# Varying a nanobody against a minor tail protein

The target is a minor tail protein: MSDLYSAARVEAAKAQFNWLTDDFKLAFIDVDEYTANTATDLVLDDIPSAAVIAISDALDTKSVSASGWMKAGTTIFTAPEGNIGEAVVLFKDTGDATTSTLVAYLDSEEYQSVIPNGADIYVLWHADGIIQF

The starting nanobody, numbered sequentially rather than by an antibody scheme: QLQLVESGGGLVQAGGSLRLSCTASGSTYNMGWFRQGPGKEREFVAVIDSSGSSTYYVDSVKGRFTISRDNAKNTLYLQMNSLKSEDTAVYYCAASLYGIIITLYWGKGTRVTVSS

Predicted starting complex, target first:
């Protein structure tokens, strides 16, 4: 189940969110260290550093469908190591965790318990898209 | 454990066509093609949903490549037309069994070489 953070909806309403031109990444999450509050959590810095196992490369091949679905091709966690991860958080990356807006919490209704072992982890998104406001 | 076997790679002249196939040992959810050119990281090419009705492509191949699947045969295809030297790569089949965010299952790859 995915859930949108209010912070991203607010940015969208203020025309401060552009799927095509902004950079987006995933944070791989140890769910024992972070309980998402999508109504109140605003930026990456609101996630305890202990919960963030890895940060992905930027999402590539982005587009927006006619019905408003935000799409991407692949996302890669390069050579991650650390604790078992069970969820990811999509965020808009500004290069500074205090200004990088949280976008979506993507928990594992599908199985995603992964032990990072230094091999790359690839994410294959659904062809229809990732999120819709 | 899901196994994926690619075939159909080879040497082709620029402007030519190839059709890649990937047979899965069981049912899959999302399936896709990735490629890795010489000295490059593995990159996304195309993805198709479980029904075969929804597809998405990297811009550099849109209009030239067509992804499809035959679920009765557990087989994924990539029809590659109007090949360019930039398409030279090892092509990998990838599949998920569930959902979006999981460790993918990968084939061994099939080499495509496009000569100018």

All structures and binding changes here are computed predictions, not laboratory observations.

1. Gly99Pro changes the binder's CDR3 loop, at a glycine that only grazes the target's Glu110. Where this edit is made, predicted affinity climbs, and the variant becomes the running best. The proline makes just faint contact with target Glu110 and His126. Nearby, binder Ile102 settles against target Phe28, while binder Ile101 leaves target Val88. With so little direct contact, the likely benefit is that replacing a flexible glycine steadies the loop.

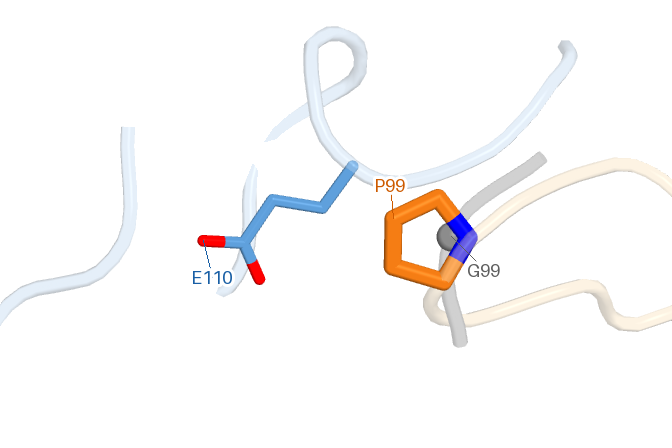
Gly99Pro beside target Glu110, with the old side chain in gray, the new one in orange and the target in blue. Here and below, any dashes link polar atoms that lie close in one sampled model; a bond that most other predictions lack is treated as absent in the text.

2. Ile101Ser replaces a CDR3 isoleucine that brushes the target's Tyr111, Tyr122, Val123 and Leu124. So here's the deal with this variant: it is predicted to bind far better, and the edit is carried forward. The serine makes no lasting contact with the target, so new contacts don't explain the gain. Perhaps the bulky isoleucine gets in the loop's way, and a small polar side chain fits more easily.

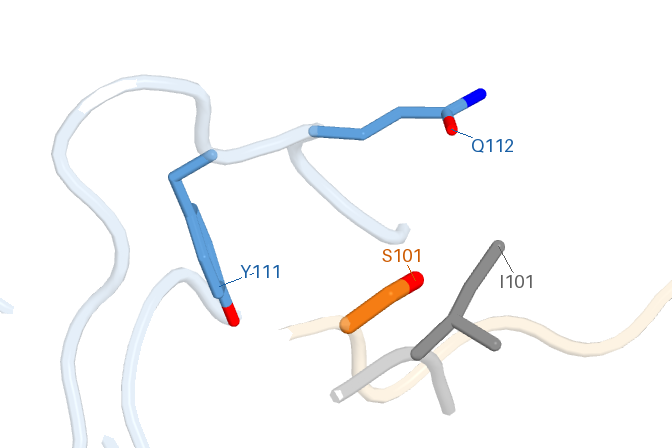
Ile101Ser with target Tyr111 and Gln112.

3. Val47Tyr enlarges a residue at the base of the binder's CDR2, where valine rests against the target's Leu124 and Ala127. The computed verdict is strongly unfavorable, and valine stays. The variant cannot be placed reliably on the target, so its contacts are unknown. A plausible reading is that valine already fills the available space, leaving no room for an aromatic ring.

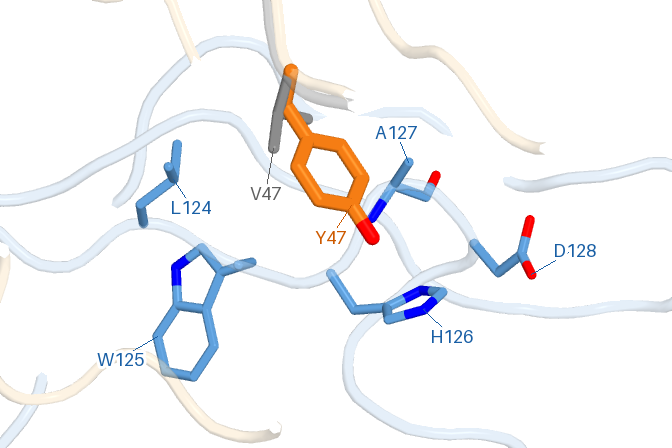
Val47Tyr laid onto the earlier design's pose, beside target Leu124 through Asp128.

4. Tyr56Phe, Ile102Tyr and Tyr105Lys come together. Binder Tyr56, just past the CDR2 loop, hydrogen-bonds to the backbone of target Thr61 and Ser63 and to the Ser63 side chain, and lies against both residues and target Lys71, Ala72 and Ala127. In CDR3, Ile102 meets target Phe28, Val88, Tyr111 and Val114, while binder Tyr105 has no regular partner. The combination probably impairs binding, by a large predicted margin, and is dropped. The new Phe56 keeps most of the packing but, lacking a hydroxyl, loses the hydrogen bonds. The new Tyr102 touches target Phe28, Ala87, Val88, Ser108 and Val114 and hydrogen-bonds to the backbone of target Leu106, and binder Lys105 finds no partner. The lost bonds are a reasonable suspect, but this variant cannot separate the edits.

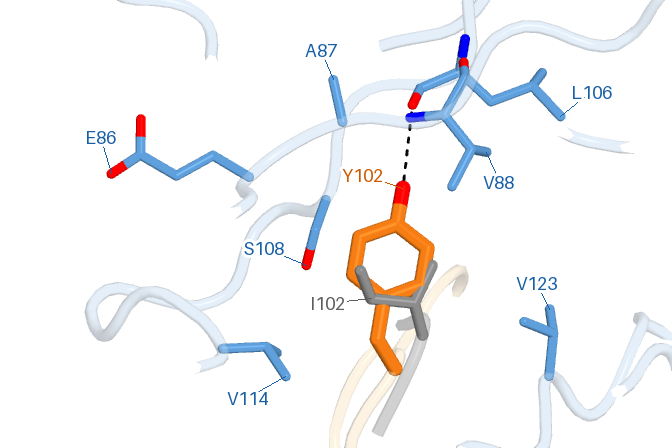
Ile102Tyr among target Ala87, Val88, Leu106, Ser108 and Val114.

5. Thr103Val swaps a hydroxyl for a methyl group at a CDR3 residue that skims the target's Val114. As a variant of the running best, it is a weaker binder in the prediction, so threonine remains. The valine leans on target Gln112, and binder Ile102 picks up target Val123. Farther away, however, binder Phe44 loses target Leu124, and binder Tyr56 loses its hydrogen bond to the backbone of target Ser63. The local gain may come at the price of a poorer fit elsewhere.

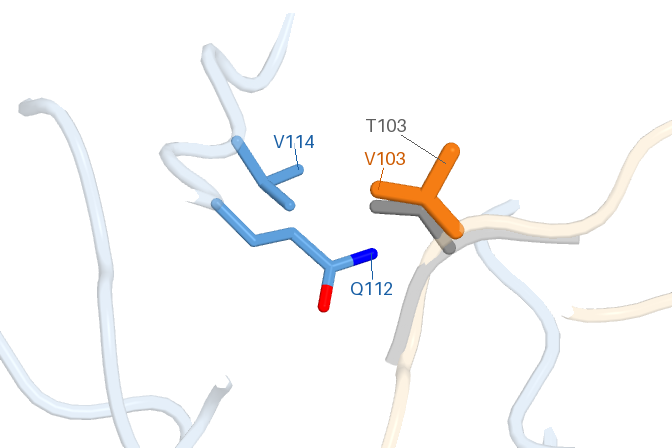
Thr103Val next to target Gln112 and Val114.

6. Tyr56Leu removes the binder tyrosine that hydrogen-bonds to the target's Thr61 and Ser63 and lies against its Lys71, Ala72 and Ala127. What is modeled here is a smaller, purely hydrophobic side chain, and it appears to impair binding severely. The edit is not kept, and no dependable bound arrangement emerges. Leucine has neither the flat ring nor the hydroxyl, which suggests that hydrophobicity alone is not enough for this partly polar patch.

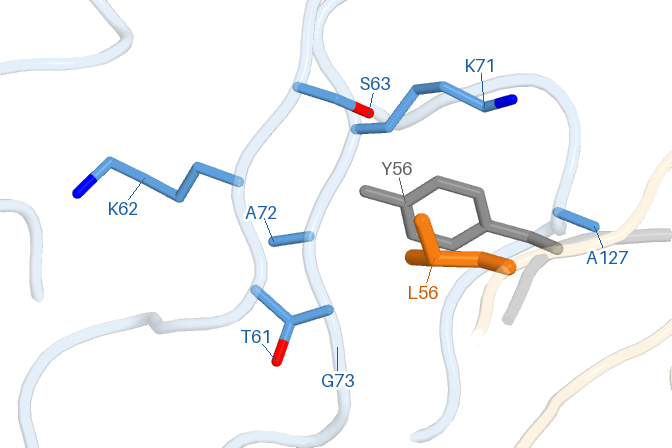
Tyr56Leu with target Thr61, Ser63, Lys71, Ala72 and Ala127.

7. Ile100Thr alters a CDR3 residue that sits against the target's Ser108 and hydrogen-bonds to it through its own backbone. The predicted effect on binding is highly unfavorable, and the running best is unchanged. Threonine only flanks target Asp107 and Ser108 loosely and the hydrogen bond is gone, although binder Ile102 gains contact with target Val123. This position seems to need more hydrophobic bulk than threonine offers.

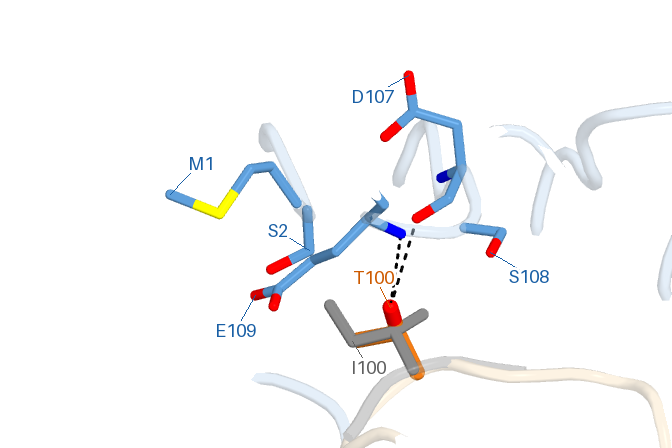
Ile100Thr near target Asp107, Ser108 and Glu109.

8. Ile102Tyr now appears alone, replacing the isoleucine nestled among the target's Phe28, Val88, Tyr111 and Val114. Going by the prediction, it probably impairs binding a great deal, so isoleucine stays. The tyrosine keeps target Phe28, Val88 and Val114 and trades target Tyr111 for Ala87, while binder Tyr56 loses its bond to the backbone of target Ser63. A longer, polar-tipped side chain may fit this hydrophobic patch only by shifting the binder. This edit could be enough to explain variant 4, so the cost of Tyr56Phe remains unknown.

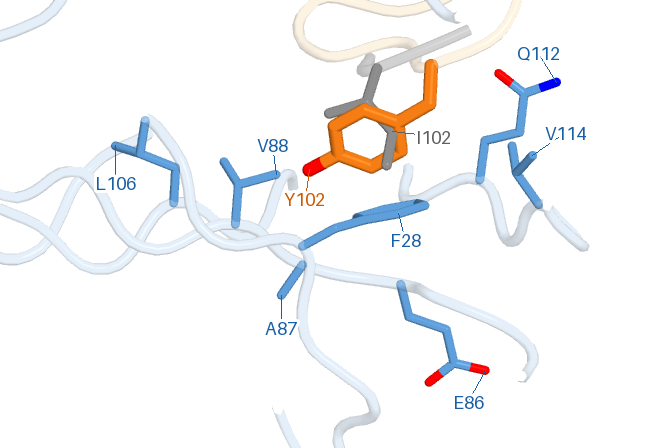
Ile102Tyr with target Phe28, Ala87, Val88 and Val114.

9. Tyr98Phe, Pro99Tyr and Ile100Phe rewrite a stretch of CDR3. Beforehand, the tyrosine lies against target Glu110 and Gln112, the proline grazes target Glu110, and the isoleucine has its contact and backbone hydrogen bond with target Ser108. This variant is predicted to be a stronger binder than the running best, and takes its place with all three edits. Binder Phe98 keeps the same partners, and binder Tyr99 rests on target His126. Binder Phe100 reaches target Val88, Leu106, Asp107, Ser108, Val123 and Trp125, and its backbone hydrogen-bonds to target Gln112. Binder Ser101 now bonds to that glutamine too, and binder Tyr56 adds target Gly73. An aromatic ring filling a largely hydrophobic site is an appealing explanation, but no single edit can be given the credit.

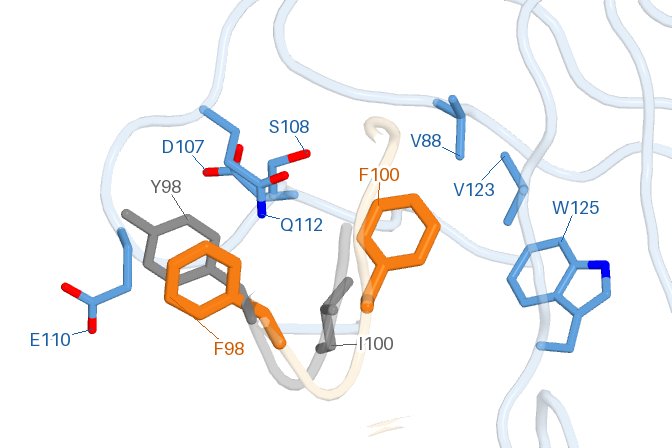
Ile100Phe and Tyr98Phe with target Val88, Ser108, Glu110, Gln112, Val123 and Trp125.

10. Asp49Gly, Phe98Ala and Ile102Glu span CDR2 and CDR3. The aspartate touches target His126 and sits near the like charge of target Asp128. The phenylalanine covers target Glu110 and Gln112, and the isoleucine now meets target Phe28, Ser113 and Val114. Where these edits are made, computed affinity falls steeply, and none is kept. There is no trustworthy structure to inspect. Any relief from charge repulsion may be outweighed by removing a ring and putting a charge on a hydrophobic patch, though the separate effects are unknown.

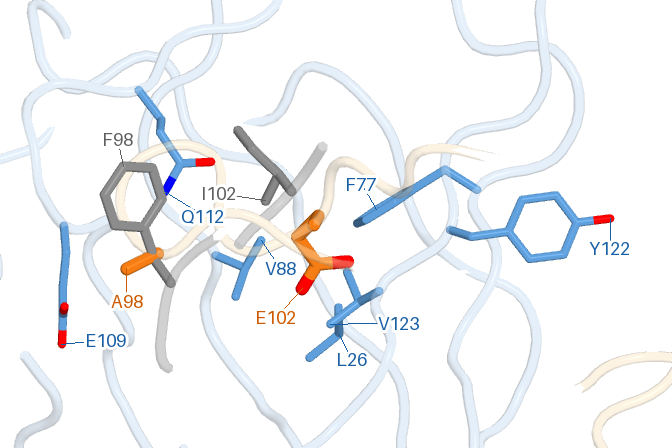
Ile102Glu and Phe98Ala laid onto the earlier design's pose, with target Val88, Glu109, Gln112 and Val123.

11. Ile48Arg, Asp49Asn and Ser101Phe again combine CDR2 and CDR3 edits. The isoleucine is in faint contact with target Ala127, the aspartate lies on target His126 near Asp128, and the serine hydrogen-bonds to target Gln112. Here's the deal with this trio: it is expected to bind much worse, and it is set aside. Its position on the target is uncertain. Phenylalanine cannot make the serine's side-chain hydrogen bonds and brings bulk back to binder position 101, but the other edits could also contribute.

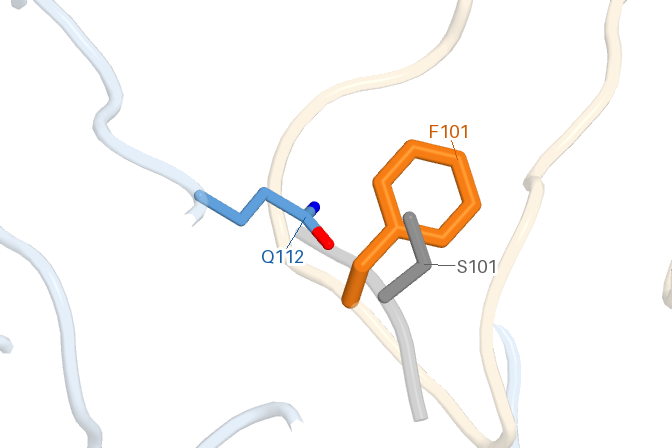
Ser101Phe beside target Gln112.

12. Val47Leu adds a single carbon to the binder valine that sits against the target's Leu124 and Ala127. The modeled result is very unfavorable, and valine is retained. As with tyrosine here, no convincing complex is predicted. That even a conservative enlargement fares so badly points to a tight limit on size or shape.

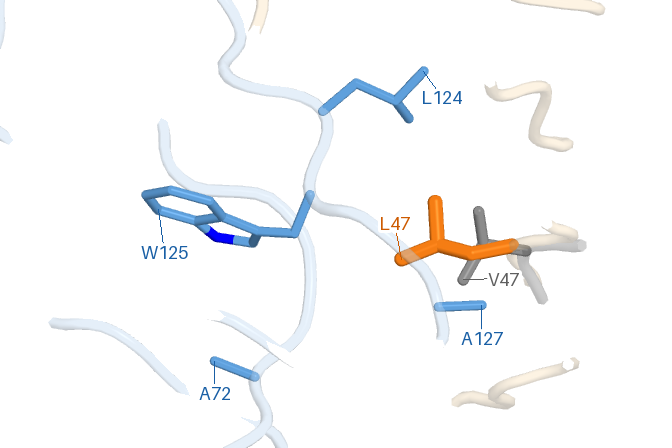
Val47Leu with target Ala72, Leu124, Trp125 and Ala127.

13. Tyr99Pro restores proline in place of the CDR3 tyrosine that rests on the target's His126. It probably makes little difference, as predicted binding is about the same, and the running best keeps tyrosine. The proline only skirts target Glu109 and His126, so the ring's packing looks dispensable. The gain in variant 9 therefore likely comes from Tyr98Phe, Ile100Phe or both.

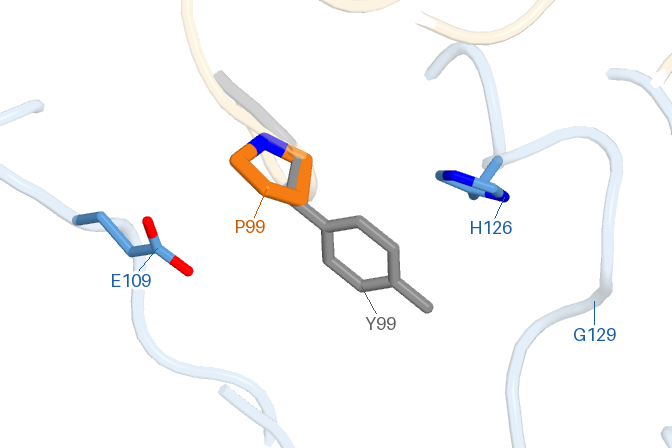
Tyr99Pro near target Glu109, His126 and Gly129.

14. Ser101Ile puts the starting isoleucine back where the binder's serine hydrogen-bonds to the target's Gln112. As a variant of the running best, it is computed to be a far weaker binder, so serine stays. Its contacts cannot be assigned with confidence. The result mirrors variant 2 and suggests that a bulky hydrophobic residue suits this spot poorly in both versions of the loop.

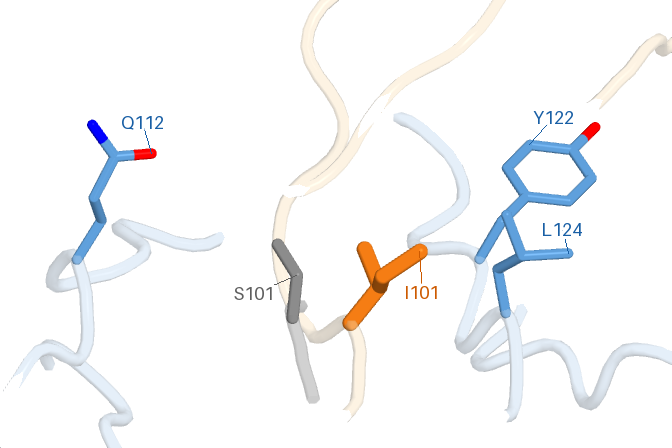
Ser101Ile with target Gln112, Tyr122 and Leu124.

15. Thr55Val changes a residue at the end of the binder's CDR2 that just reaches the target's Ala127. What is modeled is a similar shape without the hydroxyl, and it appears to leave binding essentially unaffected. The edit is not carried forward. Valine makes the same light contact, so side-chain polarity probably matters little at this edge of the interface.

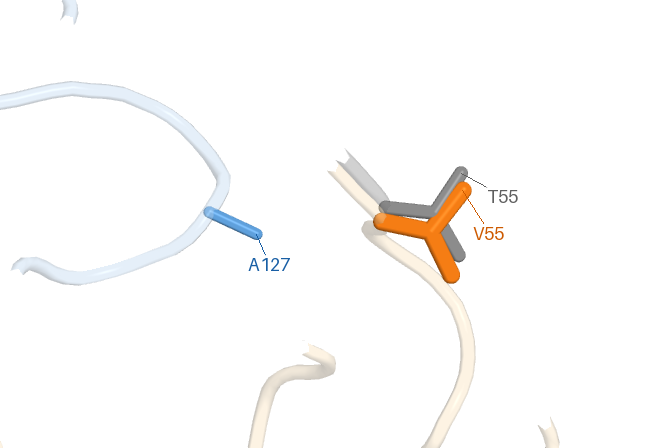
Thr55Val beside target Ala127.

16. Ser101Gly strips the side chain from the CDR3 serine that bonds to the target's Gln112. Where this edit is made, predicted affinity drops sharply, and the running best stands. Glycine forms a backbone-to-backbone hydrogen bond with target Leu124, but the bond to target Gln112 disappears and binder Tyr56 loses touch with target Gly73. Being small is apparently not enough: serine may help both by offering a hydroxyl and by keeping the loop less flexible than glycine does.

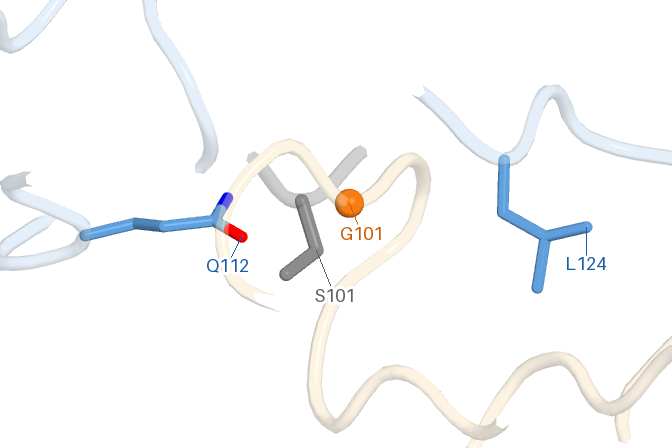
Ser101Gly with target Gln112 and Leu124.

17. Tyr29Gly, Ser101Ile and Thr103Tyr pair a CDR1 edit with two in CDR3. The tyrosine brushes target His126, the serine hydrogen-bonds to target Gln112, and the threonine lightly contacts target Gln112 and Val114. So here's the deal with this combination: it is predicted to bind far worse, and it is discarded. The prediction settles on no clear way for it to bind. Ser101Ile alone is very costly in variant 14, so little can be concluded about the other two edits.

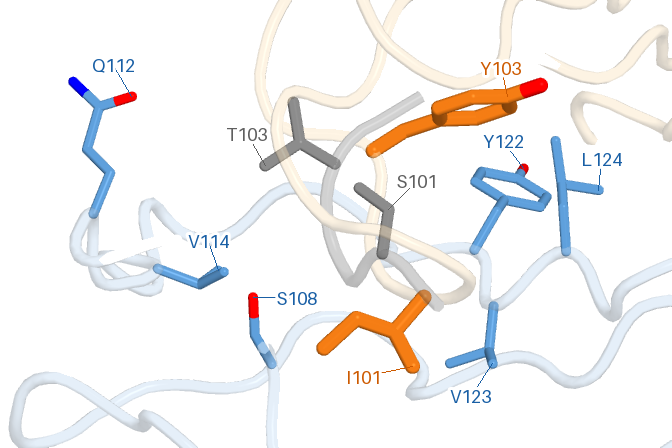
Thr103Tyr and Ser101Ile with target Gln112, Val114, Tyr122 and Leu124.

The overall best is variant 9, which is predicted to bind far better than the start. It differs from the starting nanobody by Tyr98Phe, Gly99Tyr, Ile100Phe and Ile101Ser, all in CDR3.

Its sequence is: QLQLVESGGGLVQAGGSLRLSCTASGSTYNMGWFRQGPGKEREFVAVIDSSGSSTYYVDSVKGRFTISRDNAKNTLYLQMNSLKSEDTAVYYCAASLFYFSITLYWGKGTRVTVSS

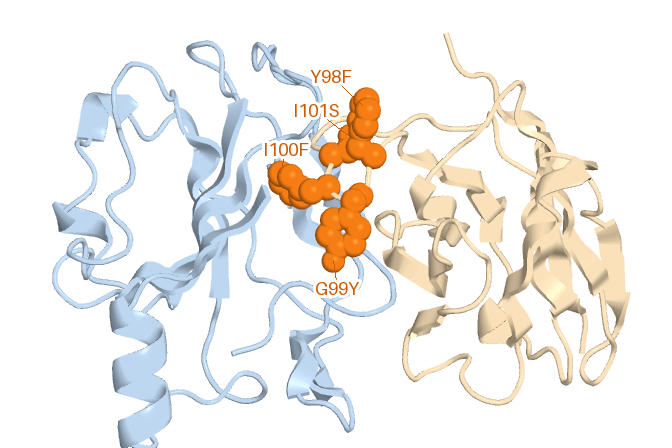
The whole final complex, with the target in pale blue, the binder in pale orange and the side chains that differ from the start as orange spheres.

The predictions favor a binder whose CDR3 brings well-fitted hydrophobic side chains to the target. In the best design, binder Phe100 occupies the site lined by target Val88, Leu106, Val123 and Trp125, binder Ile102 covers target Phe28 and Val114, and binder Phe98 lies along target Glu110 and Gln112. Binder position 101 does best with serine, which is small and can hydrogen-bond to target Gln112. Binder position 99 accepts tyrosine or proline, and position 55 accepts threonine or valine.

Around CDR2, the predictions favor a compact Val47 against target Leu124 and Ala127, and a binder Tyr56 that both packs and hydrogen-bonds at target Thr61 and Ser63. Binder Phe34, Phe44, Leu104 and Trp106 together cover the target strands around Thr74, Tyr122 and Leu124, and binder Ser54 bonds to target Asp128, though no variant tests these residues.

The binder changes to avoid, by these predictions, are a larger side chain at 47, leucine at 56, threonine at 100, isoleucine or glycine at 101, tyrosine at 102 and, less severely, valine at 103. Several of these make new contacts and still lower predicted affinity, so an added contact is best judged alongside what the rest of the interface gives up.